An arginine on a loop of the target, able to offer a partner its charge, its long side chain and its backbone, marks the site we are studying. The target is a bacterial protein containing a beta-ketoacyl synthase N-terminal domain, and the binder is a nanobody.

Target sequence: MNKFFITAHNCVTAADACGARLGTRFRRMDLSSQLALLAVESFAPHFESTPRDRVAIVLAARAGSLPTDVNFWEGRNAAGGLSPTIFTYTLPSAGIGEIAIRHRLTGPNLCFVGDSRDVLVEAKDFLRRNEADACVCVFVDVASPAFRKMIGCTEAAKATAALLQRNGPGLPANEFNLLSV

Starting nanobody: QVQLQESGGGLVQPGGSLRLSCAASGRTYSRYVDGWFRQAPGKGREFVASIRNSDGDTDYTDSVKGRFTISRDNAKNTMYLQMNNLKPEDTATYYCARSYSSILTTSGHLYQHWGQGTQVTVSS

Structure prediction before any mutation:
């Protein structure tokens, strides 16, 4: 049975990024990086007790939100042949670097396009393999304005973050959903 | 855990001044942002000012710029809001708050600790 815990978590939105001030550099970051950085900022006290090279970062962006992307995901599980589909996504690679630099985290990191559940799977693997003692988990959902208009989505762009650790206090990691705010 | 306590509120005439204090006690961390928020009756809570502990950098909402000054006395572990040229629209309950961020933020939900509030009333 896994013994990992979520000891901190956060959710930030585009409105939060708009109201944040860190000078010209922050304003010039893309929205994905801004959200990722803000979501993790309040975790800093949790890093005081873990060596910086023992804190991993796993960051994922949502796969594209176009209807074609929905067909692609469904088709990848189909028993028949798979057809290539076209999807749009944002890679938050700059965001993971900003988090690492700002918090002086020198452990392993991983950035990908995927599902929020994959973030926690990868994070747990870092801890199981003894490559880290804690993992900063981030999921960024930055749907394009065009896609939002097409599907009538009112949900703002956001990031959710969680800190996975070997010990509590916190929620058992197997009871945590990174998409839940 | 840190505890925050406001003081210095009261009744003042338009054009007057008040200085609010926010005393922090308990365990603290090396990096944080302190802020002032206010809530008028029937309205949502709004950002007033913030200050970062590491370098003293500040941010203000537009309606208070030039009239309010946020500051911090690290030796006393106390944050202040000097409010000058007060107007009736400044009437509200004022709250101090702390965020474990090094980014100045206007978003209240990003602040982890809150005081109980102190009333400021600007009335003739």
């Amino acid at each position: 049975m896994n013994k990992f815990f979520i000891t901190a978590h956060n959710c930030v939105t585009a409105a939060d990024a708009c109201g944040a001030r860190l000078g010209t550099r922050f304003r010039r970051m893309d929205l994905s990086s801004q959200l990722a950085l803000l979501a993790v900022e309040s975790f800093a006290p949790h890093f005081e007790s873990t060596p910086r090279d023992r804190v991993a970062i796993v960051l994922a962006a949502r796969a594209g939100s176009l209807p074609t992307d929905v067909n692609f995901w469904e088709g990848r599980n189909a028993a028949g042949g798979l057809s290539p589909t076209i999807f749009t996504y944002t890679l938050p690679s700059a965001g993971i670097g900003e988090i690492a630099i700002r918090h002086r985290l020198t452990g392993p990191n991983l950035c990908f396009v995927g599902d929020s559940r994959d973030v926690l799977v990868e994070a747990k693997d870092f801890l199981r393999r003894n490559e880290a003692d804690a993992c900063v988990c981030v999921f960024v959902d930055v749907a394009s304005p065009a896609f939002r208009k097409m599907i009538g989505c009112t949900e703002a762009a956001k990031a959710t973050a969680a800190l996975l650790q070997r010990n509590g206090p916190g929620l058992p990691a197997n009871e945590f959903n990174l998409l839940s705010v | 855990q840190v505890q925050l306590q406001e003081s210095g509120g009261g009744l003042v005439q338009p054009g007057g001044s008040l200085r609010l204090s926010c005393a922090a006690s308990g365990r603290t961390y090396s990096r944080y942002v302190d802020g002032w928020f206010r809530q008028a009756p029937g309205k949502g809570r709004e950002f007033v000012a913030s200050i970062r502990n590491s370098d003293g950098d500040t941010d203000y909402t537009d309606s208070v710029k030039g009239r309010f000054t946020i500051s911090r006395d690290n030796a006393k572990n106390t944050m202040y809001l000097q409010m000058n040229n007060l107007k009736p629209e400044d009437t509200a309950t004022y709250y101090c708050a702390r965020s474990y961020s090094s980014i100045l933020t206007t978003s209240g939900h990003l602040y982890q600790h809150w005081g109980q509030g102190t009333q400021v009333t600007v009335s003739s």

Every structure and effect here is a model's prediction, untested by experiment. Numbering runs sequentially along each chain, without an antibody scheme.

That arginine is R21. Nearby, the target's helices present the acidic D16 and E41 and the hydrophobic L38. The binder makes most of its starting contacts through CDR3. Each round changes the binder and compares it with the best design so far.

Say whether I to L at position 103 raises binding.

Prediction: It doesn't; it lowers it sharply. In CDR3, I103 rests against the target's A20, L22, L38 and E41. With leucine, the complex cannot be modelled reliably. The two side chains are equally large but branch at different carbons, so this patch probably selects for shape.

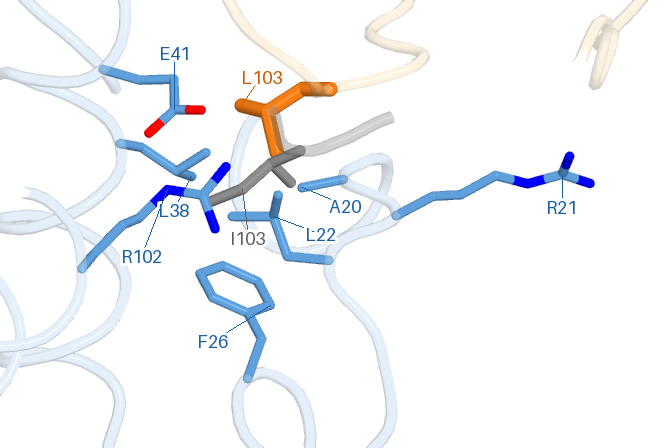
I to L at position 103 near the target's L22, L38 and E41, with the old side chain gray, the new one orange and target residues blue. The close-ups each come from a single predicted structure, whose polar contacts are dashed; a bond that most other predictions lack is treated as absent in the text.

Does Y to F at position 100 hurt binding?

Prediction: No, binding is essentially unchanged. This CDR3 tyrosine lies against the target's P45, and phenylalanine touches both P45 and S42. Aromatic rings sit well against proline, and the hydroxyl appears dispensable. Tyrosine stays.

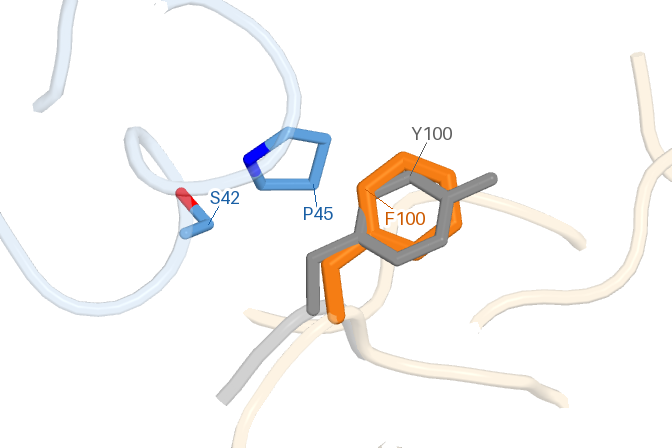
Y to F at position 100, with the target's S42 and P45.

Should L to F at position 110 bind worse than the best design so far?

Prediction: Yes, much worse. L110, in CDR3, leans on the target's V12 and D16, while the variant has no dependable placement. A rigid ring may be too bulky for the space leucine fills.

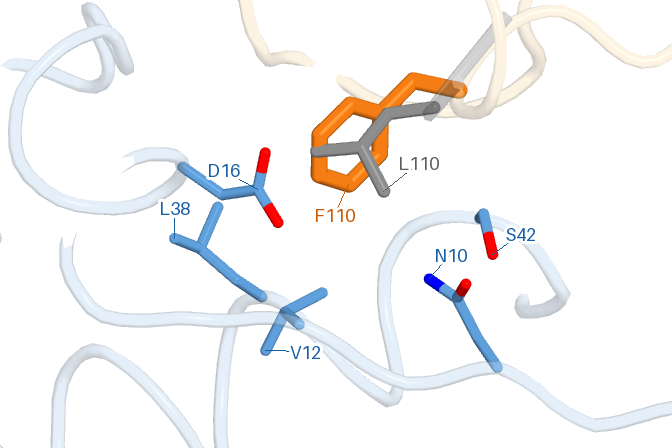
L to F at position 110, with the target's V12, D16 and L38.

Do we expect to keep, gain or lose binding with Y to N at position 100 and L to H at position 110?

Prediction: Likely to lose a great deal. Polar residues replace side chains that cover the target's P45 and V12, and no trustworthy arrangement emerges. Either change could be responsible.

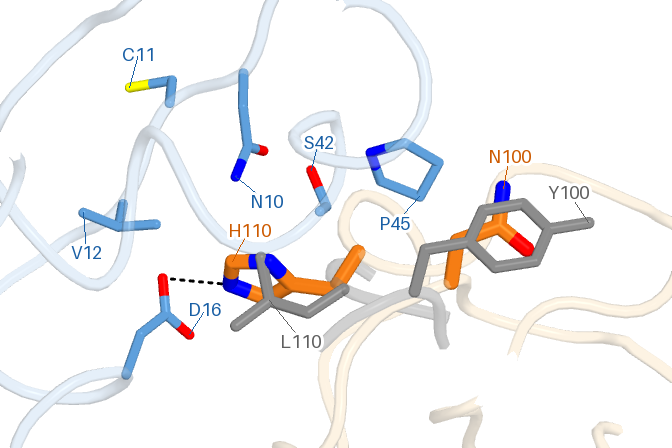
Y to N at position 100 and L to H at position 110, with the target's V12, D16, S42 and P45.

How would you describe the impact of Y to D at position 100?

Prediction: Negative, most likely. Where tyrosine lies against the target's P45, aspartate only grazes it and the neighbouring E41, S42, F43 and H46. Losing the ring probably costs packing, and a negative charge near E41 may add to the penalty.

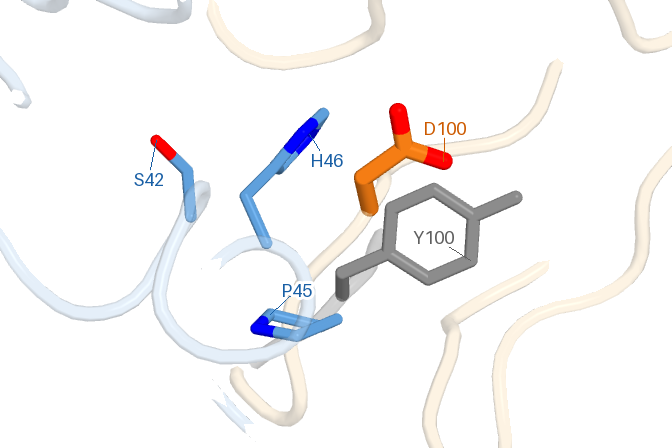
Y to D at position 100, with the target's S42, P45 and H46.

Can T to S at position 106 out-bind the best design so far?

Prediction: No, it ties. Both residues make a backbone-to-backbone hydrogen bond from CDR3 to the target's G19, though serine loses threonine's packing there. The methyl group seems to contribute little. The starting design remains our reference.

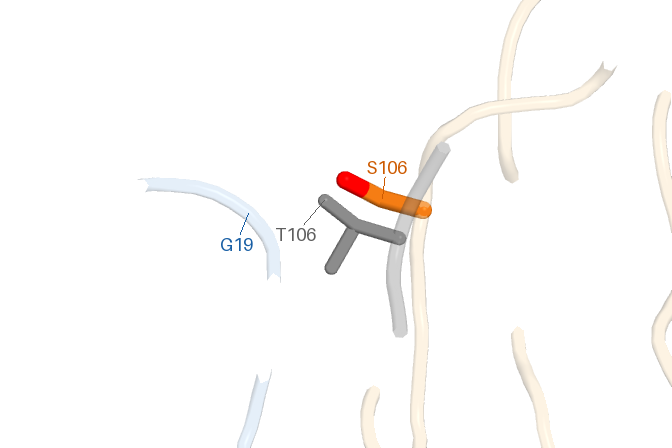
T to S at position 106, with the target's G19.

Say whether S to N at position 30, together with R to G at position 52, raises binding.

Prediction: It doesn't; binding is flat. S30 in CDR1 only brushes the target's E48, and asparagine finds no lasting partner. Position 52 in CDR2 makes no stable contact before or after. The binder's Y29 gains packing on the target's A44 and E48, while its S107 loses packing on D16. Neither change is kept.

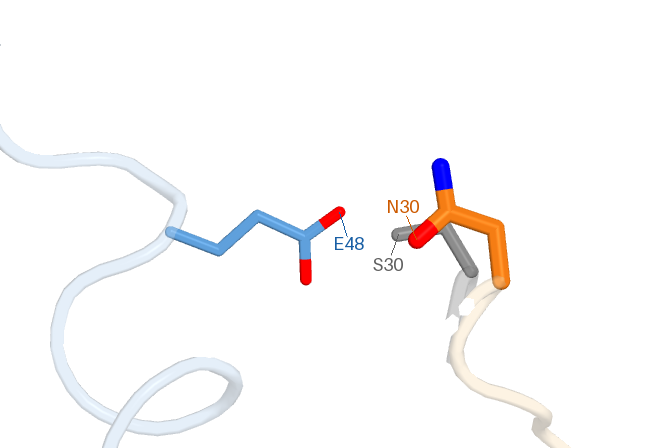
S to N at position 30, with the target's E48.

Does L to N at position 110 hurt binding?

Prediction: Yes, severely. Leucine's contact with the target's V12 and D16 gives way to a complex too uncertain to interpret. Asparagine branches like leucine but is polar. Taken with phenylalanine, this suggests the position needs both hydrophobicity and the right size.

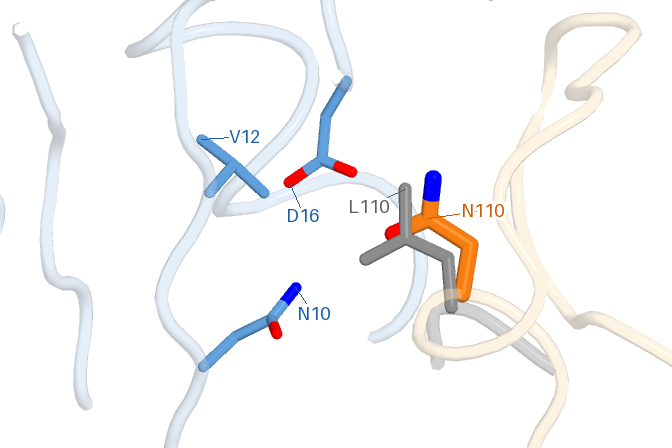
L to N at position 110, laid onto the earlier design's pose, with the target's N10, V12 and D16.

Should D to E at position 59 bind worse than the best design so far?

Prediction: Yes, far worse. D59 in CDR2 sits against the target's R21, and the glutamate variant cannot be placed with confidence. The charge is the same and the side chain only one carbon longer, so the contacts leave a loss this large unexplained.

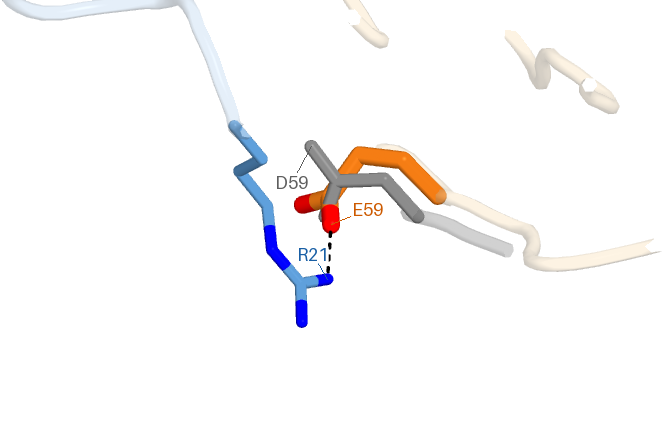
D to E at position 59, with the target's R21.

Is T to K at position 106 expected to keep, gain or lose binding?

Prediction: Likely to gain. Yet lysine only skims the target's G19, giving up threonine's backbone bond and packing. The binder's D59 also loses its packing on R21, and its S102 loses hydrogen bonds to E41 and R102. A positive charge might suit the area around the target's D16, but no contact demonstrates that. K106 is carried forward.

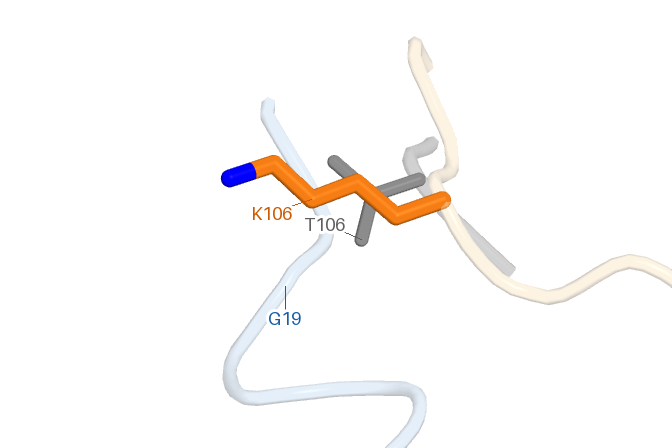
T to K at position 106, with the target's G19.

What is the impact of D to Q at position 59?

Prediction: Negligible, most likely. Aspartate now only brushes the target's G19 and R21, whereas glutamine hydrogen-bonds to the G19 backbone. The binder's R27 also gains a salt bridge to the target's E48, but new bonds need not mean a net gain. Glutamine is as long as glutamate, so length alone may not explain that earlier loss, although the surrounding design now differs. D59 stays.

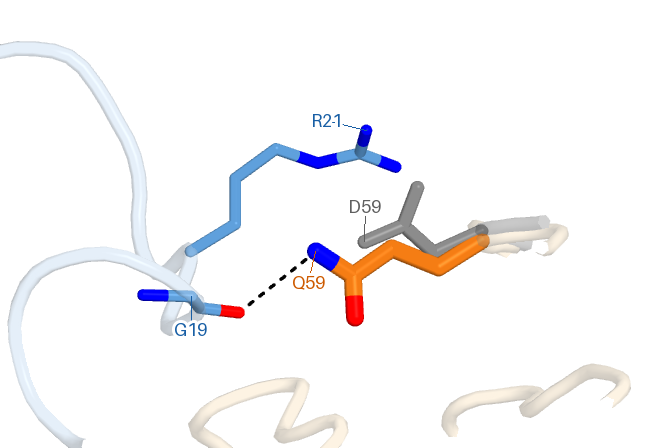
D to Q at position 59, with the target's G19 and R21.

Can D to S at position 57, with S to N at position 107, out-bind the best design so far?

Prediction: No, it falls far short. D57 in CDR2 forms a salt bridge with the target's R21, and S107 in CDR3 hydrogen-bonds to its D16. The variant yields no credible complex. Removing the charge or crowding the hydrogen bond could each do harm, and we cannot separate them.

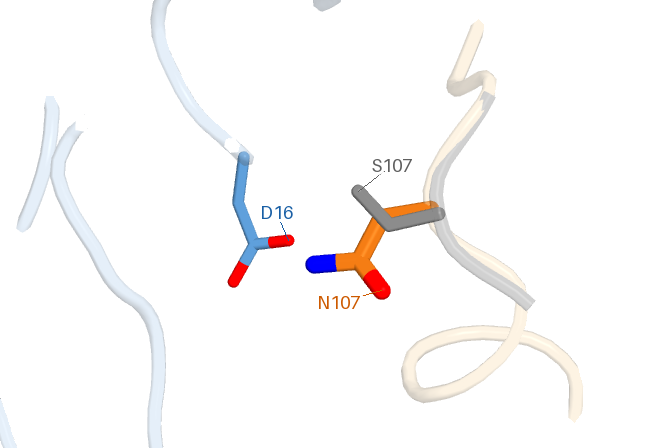
S to N at position 107, laid onto the earlier design's pose, with the target's D16.

Say whether R to S at position 52 raises binding.

Prediction: It does. The binder's R52 just reaches the target's R21, while serine makes no lasting contact. Elsewhere, the binder's R31 bonds to the backbone of the target's R102, Y100 gains contact with S42, and S102 regains its bond to E41, though I103 leaves A20. Relief of repulsion between arginines is plausible. However, glycine here brought no gain when paired with N30 in an earlier design, so removing the charge may not be the whole story. S52 is kept.

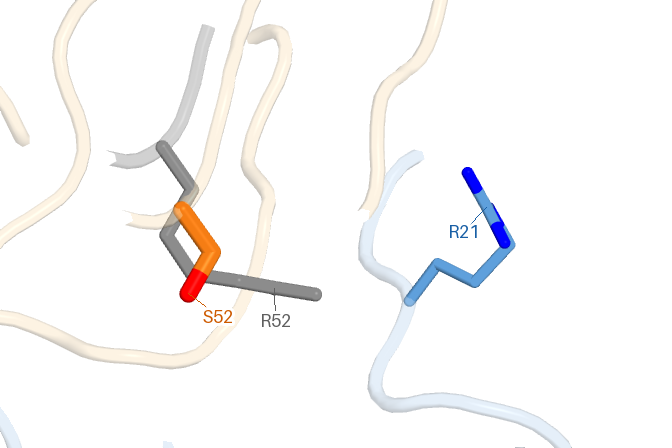
R to S at position 52, with the target's R21.

Does S to E at position 30, with S to G at position 102, hurt binding?

Prediction: No, it helps. Position 30, previously without a stable partner, now forms a salt bridge with the target's R104. In CDR3, glycine keeps the backbone bond to the target's E41 but loses serine's side-chain bonds to E41 and R102. The binder's R31 also settles against that R102. The new charge pair is an appealing explanation, but neither change is tried alone. Both are carried forward.

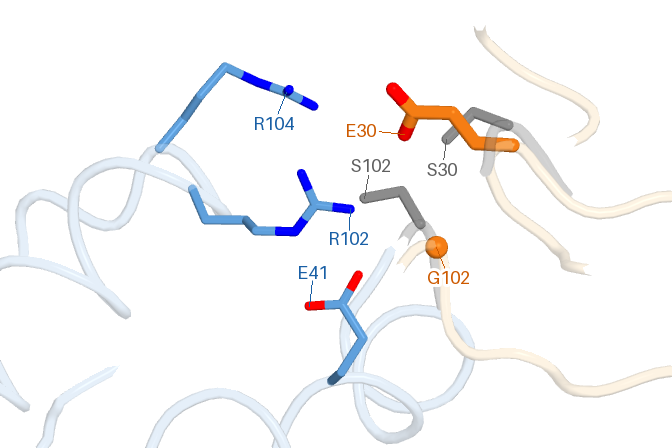
S to E at position 30 and S to G at position 102, with the target's E41, R102 and R104.

Should L to V at position 104 bind worse than the best design so far?

Prediction: Yes, by a wide margin. Like leucine, valine in this CDR3 position touches the target's R21 and bonds to its backbone. The losses lie elsewhere: the binder's I103 leaves the target's L37, L110 leaves L38, and R31 loses its bond to R102. Branching next to the backbone may shift the loop and loosen its other contacts.

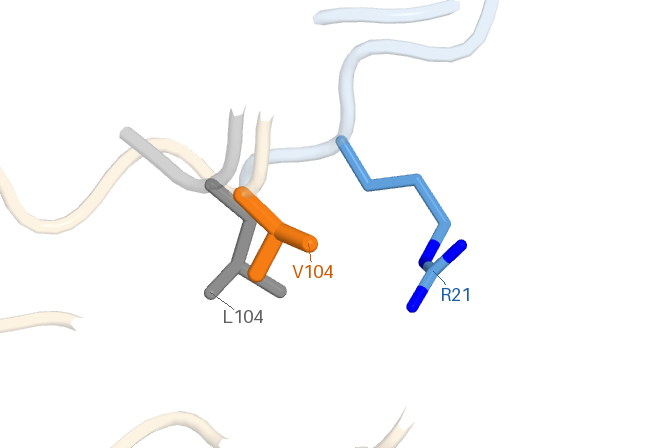
L to V at position 104, with the target's R21.

Do we expect to keep, gain or lose binding with G to N at position 102 and L to I at position 110?

Prediction: Likely to lose heavily. Asparagine lacks glycine's backbone bond to the target's E41 and merely brushes that area. Isoleucine trades leucine's packing on V12, D16 and L38 for glancing contact with N10, V12 and S42. The salt bridge from the binder's E30 to the target's R104 also disappears. Both new side chains seem to fit poorly, but we cannot divide the blame.

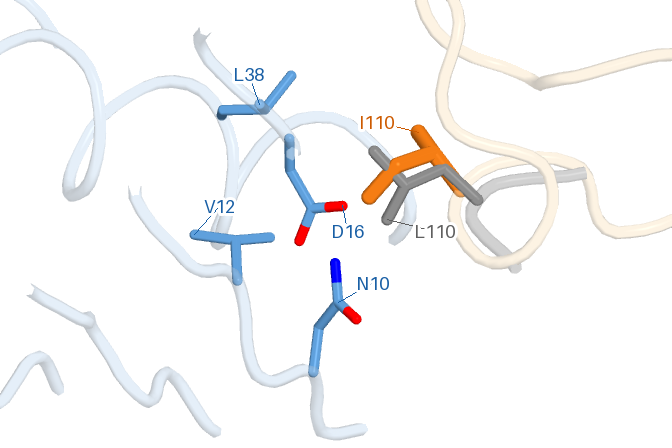
L to I at position 110, with the target's N10, V12, D16 and L38.

How would you describe the impact of Y to W at position 100?

Prediction: Negligible, most likely. Tryptophan covers the target's S42 and P45 just as tyrosine does. The position seems to accept aromatic rings of different sizes, and tyrosine stays.

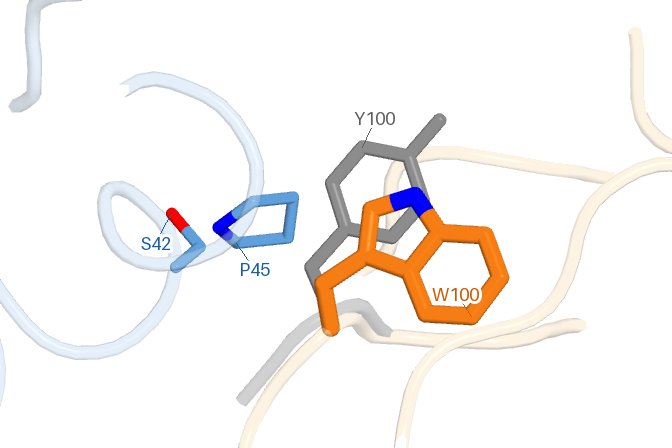
Y to W at position 100, with the target's S42 and P45.

The best design overall combines T to K at position 106, R to S at position 52, S to E at position 30 and S to G at position 102. It is predicted to bind far better than the start, with a confidently modelled interface.

Final nanobody: QVQLQESGGGLVQPGGSLRLSCAASGRTYERYVDGWFRQAPGKGREFVASISNSDGDTDYTDSVKGRFTISRDNAKNTMYLQMNNLKPEDTATYYCARSYSGILTKSGHLYQHWGQGTQVTVSS

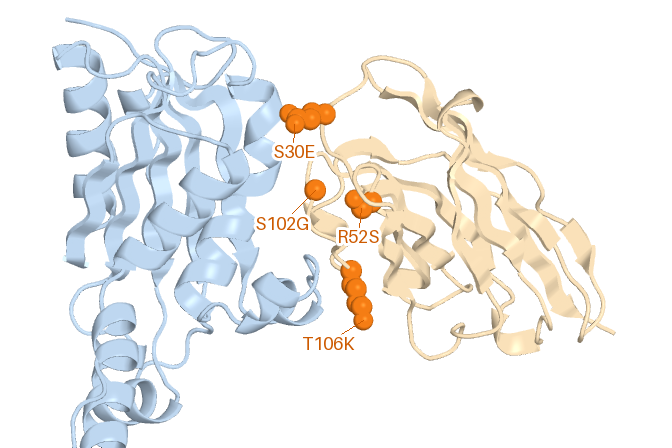
The whole final complex, with the target pale blue, the binder pale orange and side chains that differ from the start as orange spheres.

So what does this target want from a binder? The predictions favor precisely shaped aliphatic side chains in CDR3: I103 against the target's L22, L37 and L38, L104 along R21, and L110 against V12 and L38. They favor an aromatic ring at position 100 over the target's P45, and a small residue at position 102 whose backbone can bond to E41.

Around that core, the favored design pairs its D57 with the target's R21, E30 with R104 and R27 with E48, while S107 and H109 hydrogen-bond to the target's D16, though none of these contacts is tested alone. Lysine at position 106 and serine at position 52 are preferred for less certain reasons. The predictions argue against aspartate at position 100, glutamate at position 59, and a ring or polar side chain at position 110. Above all, they warn against treating leucine, isoleucine and valine as interchangeable in the hydrophobic core of this interface.